# Antibody Fv designs against a Sphingomonadaceae antibiotic biosynthesis monooxygenase

Target monooxygenase (residues unprefixed): MHEKLIEHSHIVIKDGQAERYIELFPTFRDIFFSHPGAVSLRLLRDKAVENAFVCAMEWESAASKQLLIKSPEIKAWMEIFWPLVGNEKNSYFEDVG

Starting Fv (H: heavy, L: light, each numbered sequentially): VH: QVQLQQSGGGSVKPGGSLKLSCSASGFTDKTYIDSWVRQTPEKRLEWVASMYPGGIIRYPDTVKGRFTISRDTVKNIVYLQMSSLRSEDTAMYYCVRETKYDEYWGQGTTVTVSS VL: DVLLTQTPLSLPVSLGEQASISCRSSQSLLSGSSFTYFEWYLQKPGQSPKLLIYKDGIRASGVPDRFSGSGSGTDFTLKISRVEAEDLGIYYCFQYFPGRMTFGGGTKLEIK

Computed backbone of the complex, before any changes:
């Protein structure tokens, strides 16, 4: 059985901050792919709901995610990102096809 | 071997200044977070400064504008410059370095602010 | 700011007893549903604080398995199944949710 971690972070950004988040995201991408076990990353903007995004993330394992979120680089990025966030919820998926 | 060695503490009068030093040796990680944490005489722990990768620096409101964290990357020394000191700044000051894998604490340096 | 309230402030115990220490956060420390910005520290007499449990349940290296942590975003518990003399000291909860880091007020574990 594949132990891959598939996570979608559903993010609503505060009014007026969406473009700043989009500008910040390449830094997150560089950090994400610099860590072992990073598989895929997409940032999707909702066409209908203002300021709504999905950050679709895939790691080889839950342990790979743990190494990323503990890293000094991600903690630094979170200091800039978190003030932009109005709401966040995560969904977890199993690959069935 | 990994070590944080502190120096620079002492006694000063209110309104005075001190600069604390924390010499880091033996670290092989390329990124880290350097922080200062103090312990009051009442044994409360208080975070007072952090320096993140990429030059991001954070302070609590209690010390913002009075304390400055800095780093000499050549000598691998972390500093805490303290100014406009108050009696409530009396504490044991610890430097703390966090890497991806581990967290390291210095031995502590005493700062006493009294008339 | 995120406030951490520890209870009790002092916990007298006999050696071999179970000890339980609580920490309540003024806001959730859970990111999504998978990561908690919460740690426990122990400061033994004459020493600097040392990390004991991180992510509300994972023991740091060298920590005996008589220590366990649990929590649910705002309410966190540290348990010691059988207290030994080396476990005495001050226990601190700690949160590092982005923005600010804060400690609980501490719980002194001491002999009855």
């Amino acid at each position: 059985m594949h132990e891959k971690l598939i996570e979608h972070s559903h993010i609503v950004i505060k009014d007026g901050q969406a473009e700043r988040y989009i500008e910040l995201f390449p830094t997150f991408r560089d950090i994400f792919f610099s860590h072992p076990g990073a598989v895929s990353l997409r940032l999707l903007r909702d066409k209908a709901v203002e300021n709504a995004f999905v950050c679709a993330m895939e790691w080889e394992s839950a342990a790979s995610k743990q190494l990323l979120i503990k890293s000094p680089e991600i903690k630094a990025w979170m200091e800039i990102f978190w003030p932009l966030v109005g709401n966040e919820k995560n969904s977890y998926f199993e690959d069935v096809g | 071997q990994v070590q944080l060695q502190q120096s620079g503490g002492g006694s000063v009068k209110p309104g005075g200044s001190l600069k604390l030093s924390c010499s880091a040796s033996g670290f092989t990680d390329k990124t880290y977070i350097d922080s200062w944490v103090r312990q009051t005489p009442e044994k409360r722990l208080e975070w007072v400064a952090s320096m993140y990768p990429g030059g991001i620096i954070r302070y609590p409101d209690t010390v913002k504008g009075r304390f400055t964290i800095s780093r000499d990357t050549v000598k691998n020394i972390v500093y805490l410059q303290m100014s406009s000191l108050r009696s409530e700044d009396t504490a044991m000051y610890y430097c703390v370095r966090e890497t991806k894998y581990d967290e390291y604490w210095g031995q502590g340096t005493t700062v006493t602010v009294s008339s | 700011d995120v406030l951490l309230t520890q209870t009790p402030l002092s916990l007298p115990v006999s050696l071999g007893e179970q000890a339980s220490i609580s920490c309540r956060s003024s806001q959730s420390l859970l990111s999504g549903s998978s990561f908690t910005y919460f740690e426990w520290y122990l400061q033994k007499p004459g020493q600097s604080p040392k990390l004991l449990i991180y992510k509300d349940g994972i023991r740091a290296s060298g920590v005996p398995d008589r220590f366990s942590g649990s929590g649910s975003g705002t309410d966190f518990t540290l348990k010691i199944s059988r207290v030994e003399a080396e476990d005495l000291g001050i226990y601190y909860c700690f949160q590092y949710f982005p923005g600010r880091m804060t400690f609980g007020g501490g719980t002194k574990l001491e002999i009855k």

None of these binders was made or assayed, so all structures and effects on binding are predictions.

## L:Leu30Pro and L:Asp56Tyr

With L:Leu30Pro in CDR-L1 and L:Asp56Tyr in CDR-L2, the design was expected to be a stronger binder than the start. Neither position held a steady target contact before or after. However, L:Phe35 moved from Ile69 to Met78, Trp82 and Glu88, suggesting an indirect effect on CDR-L1. Both substitutions were carried forward as the running best.

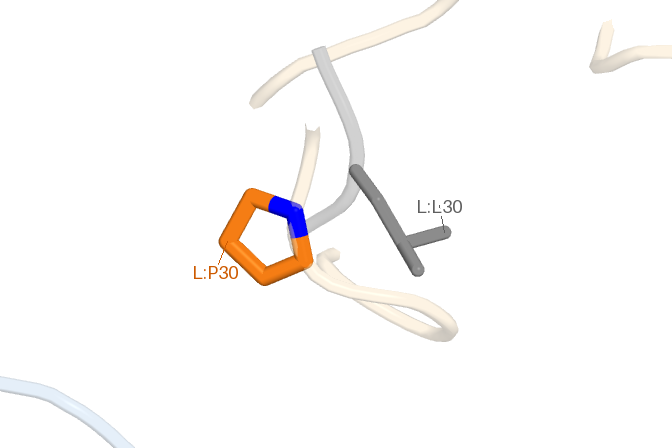
L:Leu30Pro, with the old side chain gray and the new one orange; target residues, blue in the close-ups, are too distant to appear here. Here and below, any dashes link polar atoms that lie close in one sampled model; only those that persist from model to model count as bonds in the text.

## H:Lys100Leu and L:Gly99Gln

H:Lys100Leu in CDR-H3 and L:Gly99Gln in CDR-L3 were expected to yield a weaker binder. The lysine had hydrogen-bonded to His35 and lain against Leu67 and Ser71. In a different pose, leucine met Pro36, Ser64 and Leu67, its backbone bonding to Ser61 and Ser64. The glutamine touched Lys75 but lacked glycine's backbone hydrogen bond to Glu79. The new contacts apparently did not make up for the old arrangement.

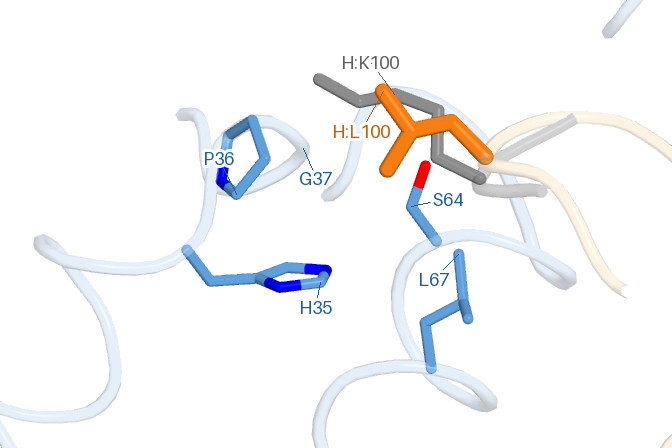
H:Lys100Leu near His35, Pro36, Ser64 and Leu67, with the old binder overlaid on the new pose.

## H:Tyr101Lys and L:Ser34His

The design combining H:Tyr101Lys in CDR-H3 with L:Ser34His in CDR-L1 was expected to bind about as well as the running best, and was not kept. Position 101 lost Leu67, and neighboring H:Lys100 let go of His35, Leu67 and Ser71. Histidine preserved serine's hydrogen bond to Lys65 and leaned on that residue instead of Ile69. These CDR-H3 contacts seemed dispensable, unless the histidine compensated.

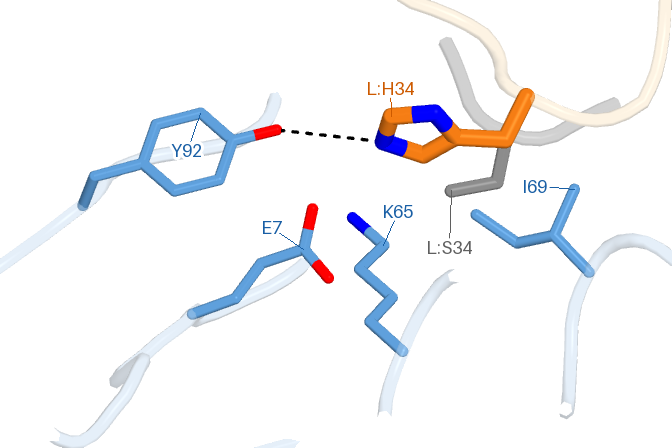
L:Ser34His beside Glu7, Lys65, Ile69 and Tyr92.

## H:Tyr52Leu and L:Met101Tyr

Little change in predicted binding followed H:Tyr52Leu in CDR-H2 and L:Met101Tyr in CDR-L3, and neither was retained. Leucine covered Lys75 and Ala76 as tyrosine had, but without a hydroxyl it lost the hydrogen bond to Glu79. H:Ile56 picked up contact with Glu79, perhaps softening the loss. L:101 stayed clear of the target.

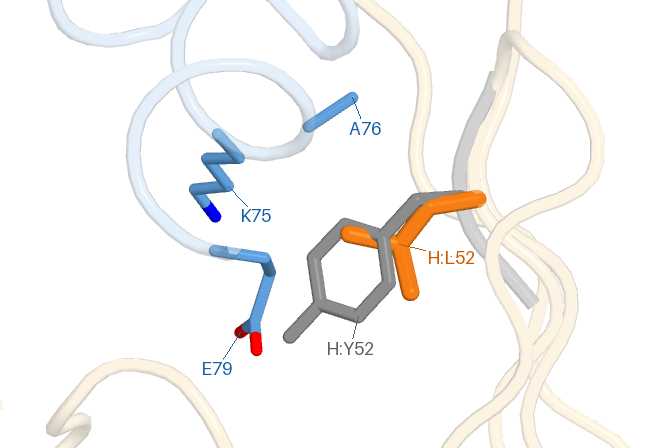
H:Tyr52Leu against Lys75, Ala76 and Glu79.

## H:Thr31His and H:Lys100Val

A weaker binder was expected from H:Thr31His in CDR-H1 together with H:Lys100Val in CDR-H3. Threonine had rested on Pro72 and hydrogen-bonded to Glu73, whereas histidine made no lasting contact. The short, nonpolar valine lost His35 and Ser71 and only grazed Leu67. The pose shifted, and L:Phe35 left Trp82 and Glu88, so the cost could not be assigned to one site.

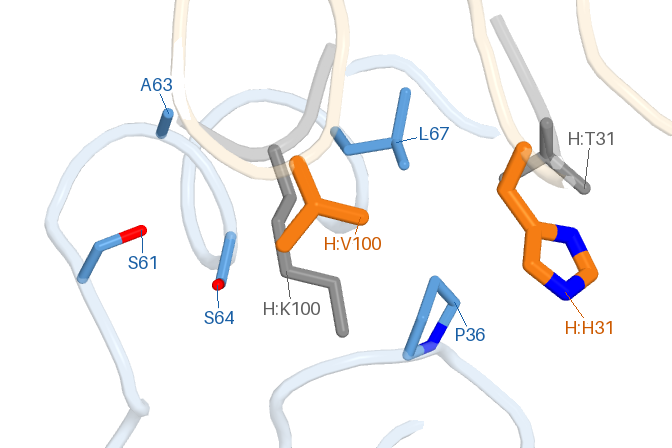
H:Lys100Val and H:Thr31His with Pro36, Ser64 and Leu67, the old binder overlaid on the new pose.

## L:Gly32Arg and L:Phe35Met

The CDR-L1 pair L:Gly32Arg and L:Phe35Met was expected to give a comparable binder, leaving the running best in place. Arginine traded glycine's backbone bond to Tyr92 for a bond to the Asn90 backbone, and lay along both residues. Methionine kept phenylalanine's contacts with Met78 and Trp82 but not Phe81 or Glu88. A sizeable, flexible hydrophobic side chain appeared adequate here, at least alongside the arginine.

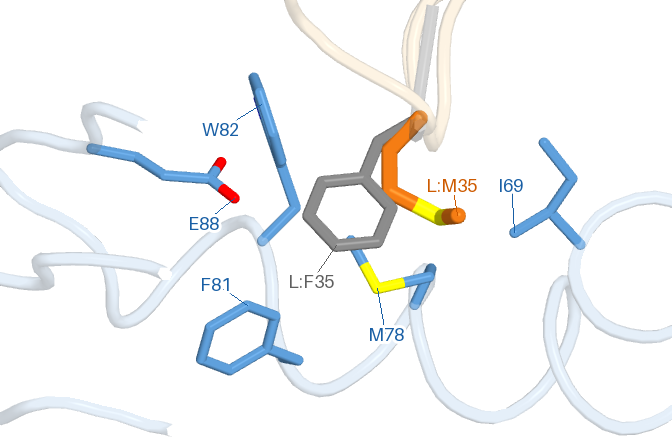
L:Phe35Met among Ile69, Met78, Phe81, Trp82 and Glu88.

## H:Tyr52Pro and L:Phe35Arg

H:Tyr52Pro in CDR-H2 with L:Phe35Arg in CDR-L1 was expected to be a much weaker binder. The complex could not be modelled reliably, so new contacts were unknown. Proline may have distorted the loop that held Lys75, Ala76 and Glu79, while arginine would have brought charge to the nonpolar patch of Met78, Phe81 and Trp82.

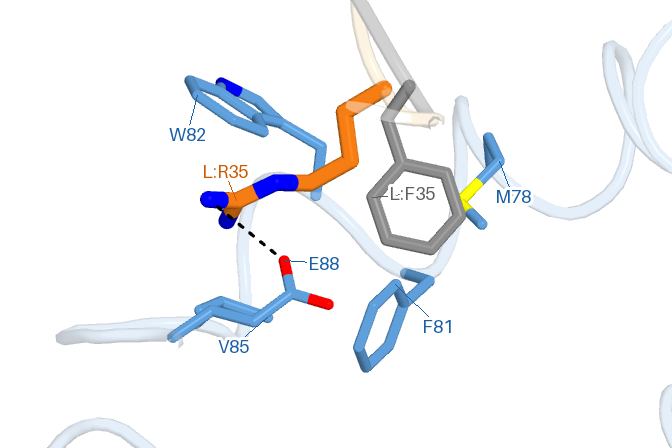
L:Phe35Arg with Met78, Phe81, Trp82 and Glu88.

## H:Ile56His and L:Tyr54Glu

Combining H:Ile56His in CDR-H2 with the framework substitution L:Tyr54Glu produced what was expected to be a weaker binder. Histidine kept Ile80 but lost Ala76, as did H:Pro53. Glutamate formed a salt bridge with Lys70, which tyrosine had only brushed. The new charge pair may have been worth less than the nonpolar cover over Ala76.

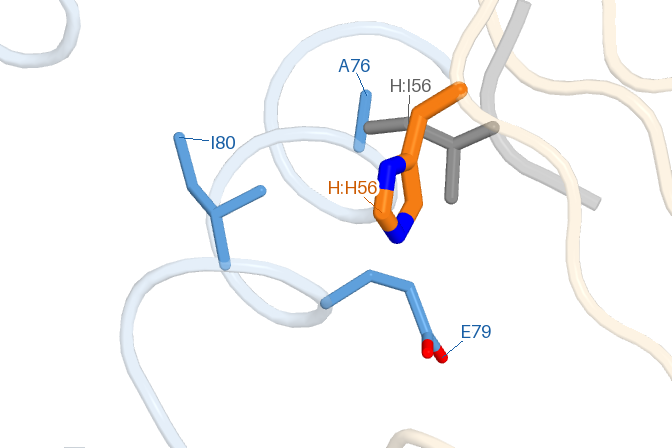
H:Ile56His near Ala76, Glu79 and Ile80.

## H:Ile33Tyr and H:Glu98Tyr

The design with H:Ile33Tyr in CDR-H1 and H:Glu98Tyr in CDR-H3 was also expected to be a weaker binder. At position 33, tyrosine maintained isoleucine's contacts with Pro72 and Lys75. At position 98, it gave up the salt bridge to Lys75 for a glancing touch on Pro72. Removing that lysine's acidic partner seemed the likelier cause, although L:Tyr96 gained contact with Lys75.

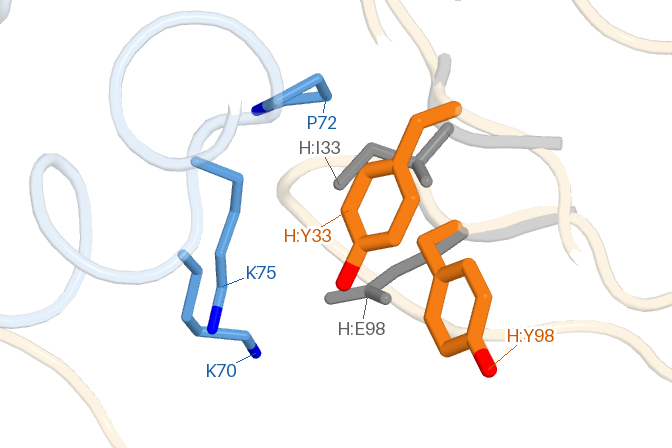
H:Ile33Tyr and H:Glu98Tyr around Lys70, Pro72 and Lys75.

## H:Ile56Val and L:Tyr96Met

After H:Ile56Val in CDR-H2 and L:Tyr96Met in CDR-L3, a far weaker binder was expected. Valine touched Glu79 and Ile80, but both it and H:Pro53 lost Ala76. Methionine dropped tyrosine's hydrogen bond to Glu79 and found no replacement contact. The bonds from H:Lys100 to His35 and L:Tyr37 to Lys75 also disappeared, suggesting a general loosening.

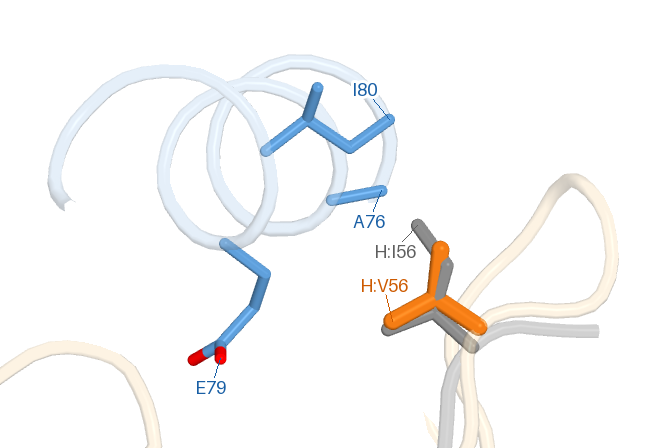
H:Ile56Val near Ala76, Glu79 and Ile80.

## L:Tyr37Ile and L:Tyr96Trp

L:Tyr37Ile in CDR-L1 and L:Tyr96Trp in CDR-L3 were expected to make a stronger binder, and this design became the running best. The old tyrosines had hydrogen-bonded to Lys75 and Glu79, respectively. Isoleucine instead settled against Ile69 and Lys70, while tryptophan's broad ring covered Lys75 and Met78. H:Glu98 gained a salt bridge to Lys70, though H:Lys100 lost its His35 bond and its contacts with Leu67 and Ser71. Better nonpolar fit and charge pairing plausibly outweighed the lost hydrogen bonds.

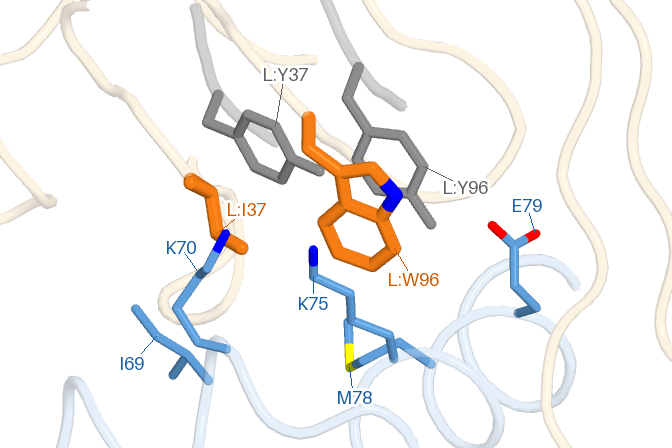
L:Tyr37Ile and L:Tyr96Trp with Ile69, Lys70, Lys75, Met78 and Glu79.

## H:Tyr52Lys and L:Phe35Tyr

A much weaker binder was expected when H:Tyr52Lys in CDR-H2 joined L:Phe35Tyr in CDR-L1. In the running best, L:Phe35 now occupied a hydrophobic pocket of Phe28, Met57, Trp59, Leu68, Ile69, Ile74 and Met78. Tyrosine lay instead against Trp77, Met78, Phe81 and Glu88, perhaps because its hydroxyl was costly to bury. Lysine abandoned Lys75, Ala76 and Glu79 for Lys70. The pose shifted, and the salt bridges from H:Glu103 and L:Glu39 to Lys70 broke.

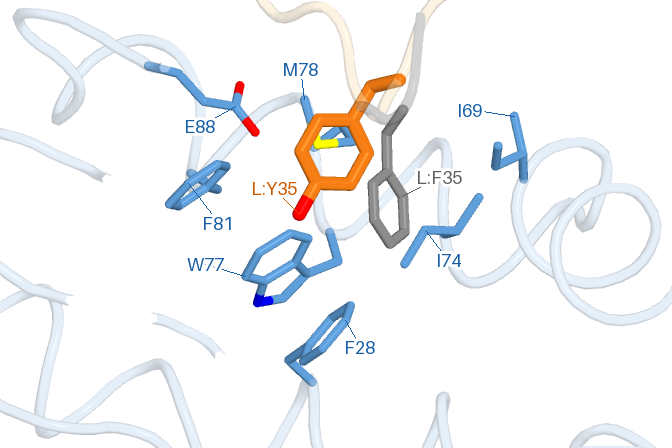
L:Phe35Tyr with Phe28, Ile69, Ile74, Trp77, Met78 and Phe81.

## L:Gly32Thr and L:Phe35Ala

With L:Gly32Thr and L:Phe35Ala in CDR-L1, the design was expected to be a weaker binder. Threonine retained the backbone hydrogen bond to Asn90, but alanine left the pocket and touched only Trp82. H:Glu98 and H:Glu103 lost Lys70, and L:Ser34 lost its bond to Glu7. A methyl group was probably too small to anchor the loop.

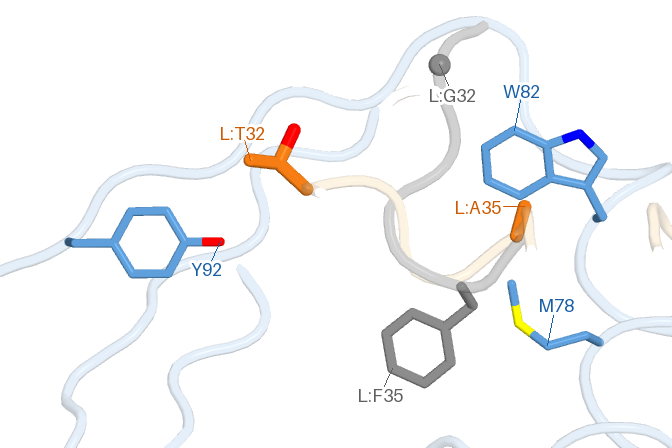
L:Phe35Ala and L:Gly32Thr with Met78, Trp82 and Tyr92, the old binder overlaid on the new pose.

## H:Ile33Asp and L:Pro98Tyr

H:Ile33Asp in CDR-H1 plus L:Pro98Tyr in CDR-L3 was expected to be a far weaker binder. Aspartate formed a salt bridge with Lys75 but gave up isoleucine's nonpolar contact with Pro72. Tyrosine kept only Trp82, where proline had also fitted against Met78 and Glu79, and H:Tyr52 lost its Glu79 bond. Again, a new salt bridge apparently failed to repay lost packing.

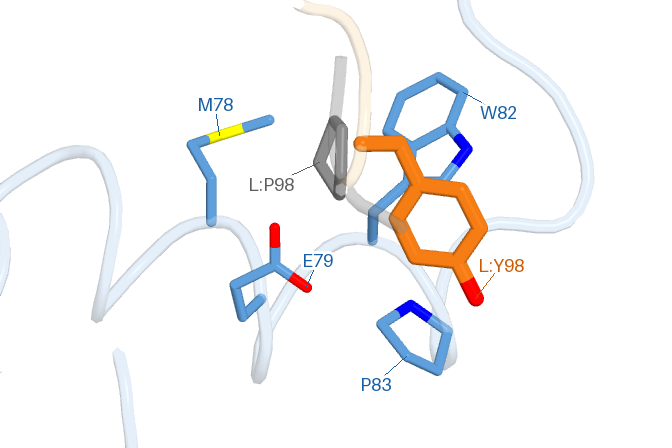
L:Pro98Tyr beside Met78, Glu79, Trp82 and Pro83.

## H:Tyr52Leu and L:Ile37Tyr

Pairing H:Tyr52Leu in CDR-H2 with the CDR-L1 reversion L:Ile37Tyr was expected to give a weaker binder. Leucine again held Lys75 and Ala76 without Glu79. The restored tyrosine had no stable contact in place of Ile69 and Lys70, and H:Glu98 and H:Glu103 lost their Lys70 salt bridges. Because H:Tyr52Leu had been tolerated earlier, position 37 was the likelier cause, though the background differed.

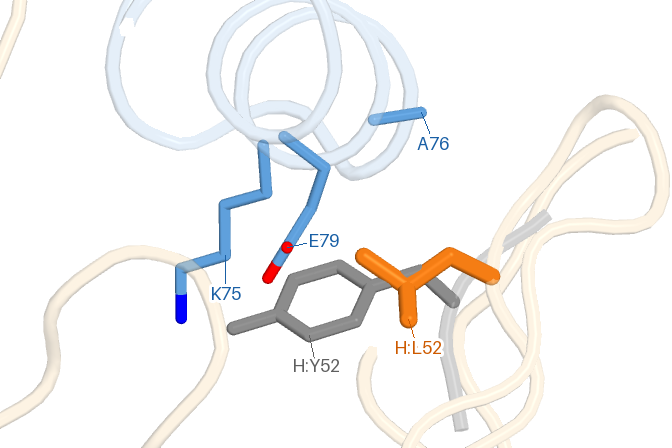
H:Tyr52Leu against Lys75, Ala76 and Glu79.

## H:Tyr32Val and L:Gly99Asp

The design carrying H:Tyr32Val in CDR-H1 and L:Gly99Asp in CDR-L3 was expected to be a similar binder and was set aside. Valine lost a faint contact with Pro72, and aspartate lost the backbone bond to Glu79. As the pose shifted, H:Ile33 moved from Pro72 and Lys75 to Leu67 and Lys70, and H:Thr31 reached Pro36. Gains may have balanced losses.

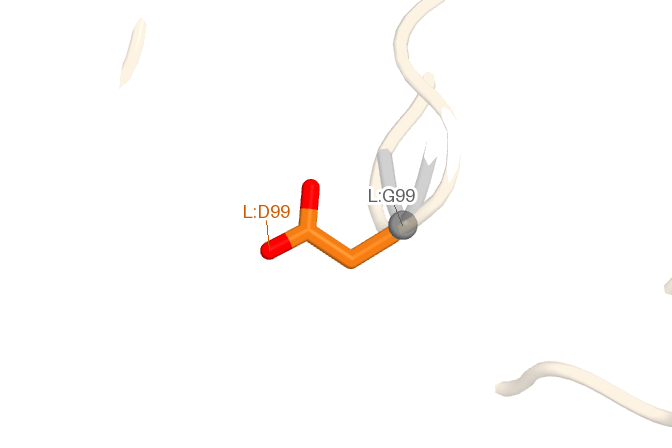
L:Gly99Asp, with the old binder overlaid on the new pose and no target residue near enough to draw.

## H:Ile33Phe and L:Pro30Leu

A stronger binder was expected from H:Ile33Phe in CDR-H1 and the CDR-L1 reversion L:Pro30Leu, and both entered the running best. Phenylalanine touched Pro72 and Lys75, just as isoleucine had. Leucine gave up a contact that proline had acquired with Trp82, and H:Ile56 lost Ala76. The contacts did not explain the gain. The ring may have covered its partners more fully, but the earlier tyrosine, paired with H:Glu98Tyr, could not confirm this.

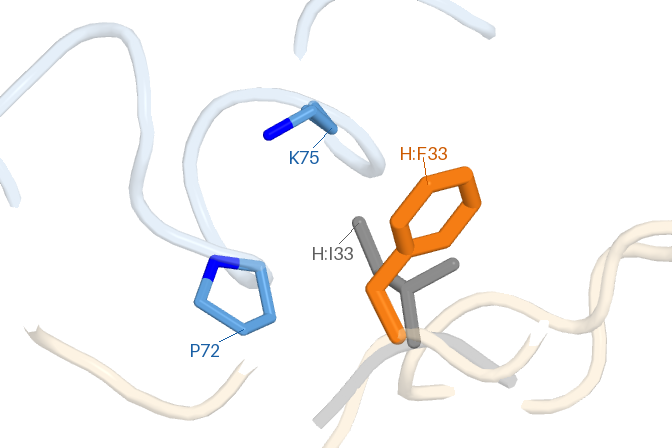
H:Ile33Phe against Pro72 and Lys75.

## L:Phe35Asn and L:Tyr54Thr

L:Phe35Asn in CDR-L1 with L:Tyr54Thr in the framework was expected to be a much weaker binder. Of phenylalanine's pocket contacts, the small, polar asparagine retained only Met78. Threonine merely skimmed Gln66, where tyrosine had covered Gln66 and Lys70. L:Ser34 also lost its bonds to Glu7 and Lys65, consistent with the loop losing its anchor.

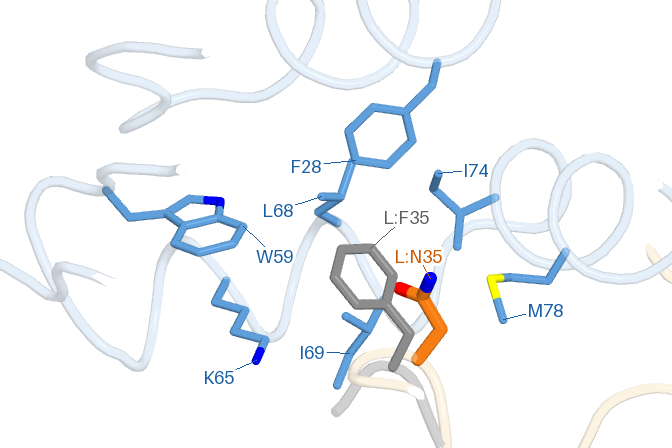
L:Phe35Asn with Phe28, Trp59, Leu68, Ile69, Ile74 and Met78.

## What the predictions favor

The best design overall carried H:Ile33Phe, L:Tyr37Ile, L:Asp56Tyr and L:Tyr96Trp. It had a confidently modelled interface and was expected to be a far stronger binder than the start.

Final Fv: VH: QVQLQQSGGGSVKPGGSLKLSCSASGFTDKTYFDSWVRQTPEKRLEWVASMYPGGIIRYPDTVKGRFTISRDTVKNIVYLQMSSLRSEDTAMYYCVRETKYDEYWGQGTTVTVSS VL: DVLLTQTPLSLPVSLGEQASISCRSSQSLLSGSSFTIFEWYLQKPGQSPKLLIYKYGIRASGVPDRFSGSGSGTDFTLKISRVEAEDLGIYYCFQWFPGRMTFGGGTKLEIK

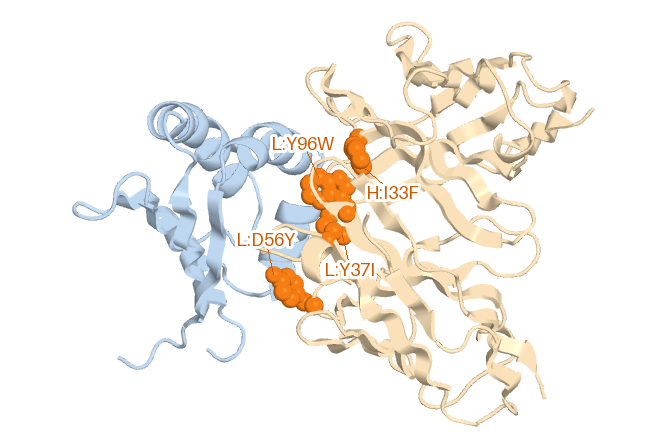
The final complex, with the target pale blue, the binder pale orange and side chains differing from the start as orange spheres.

Because substitutions came in pairs, preferences at single positions remained inferences. The predictions favored a large hydrophobic side chain at L:35, with phenylalanine filling the pocket around Phe28, Trp59 and Ile74. Methionine was tolerated only in a design tried before that pocket was engaged. Nonpolar surface was also favored along the target's helices: L:Ile37 against Ile69 and Lys70, L:Trp96 against Lys75 and Met78, L:Pro98 against Met78 and Trp82, H:Phe33 against Pro72, and H:Ile56 against Ile80. H:52 suited tyrosine or, less certainly, leucine over Lys75 and Ala76.

Polar partners surrounded this core. H:Glu98 paired with Lys70 and Lys75, H:Glu103 and L:Glu39 with Lys70, and H:Arg58 with Glu79. H:Thr31 bonded to Glu73, L:Ser34 to Glu7 and Lys65, and L:Tyr56, initially out of contact, to Lys65.

The predictions argued against small, polar or charged side chains at L:35, proline or lysine at H:52, aliphatic replacements for H:Lys100, removing the acid at H:98, and trading nonpolar contact for a new salt bridge.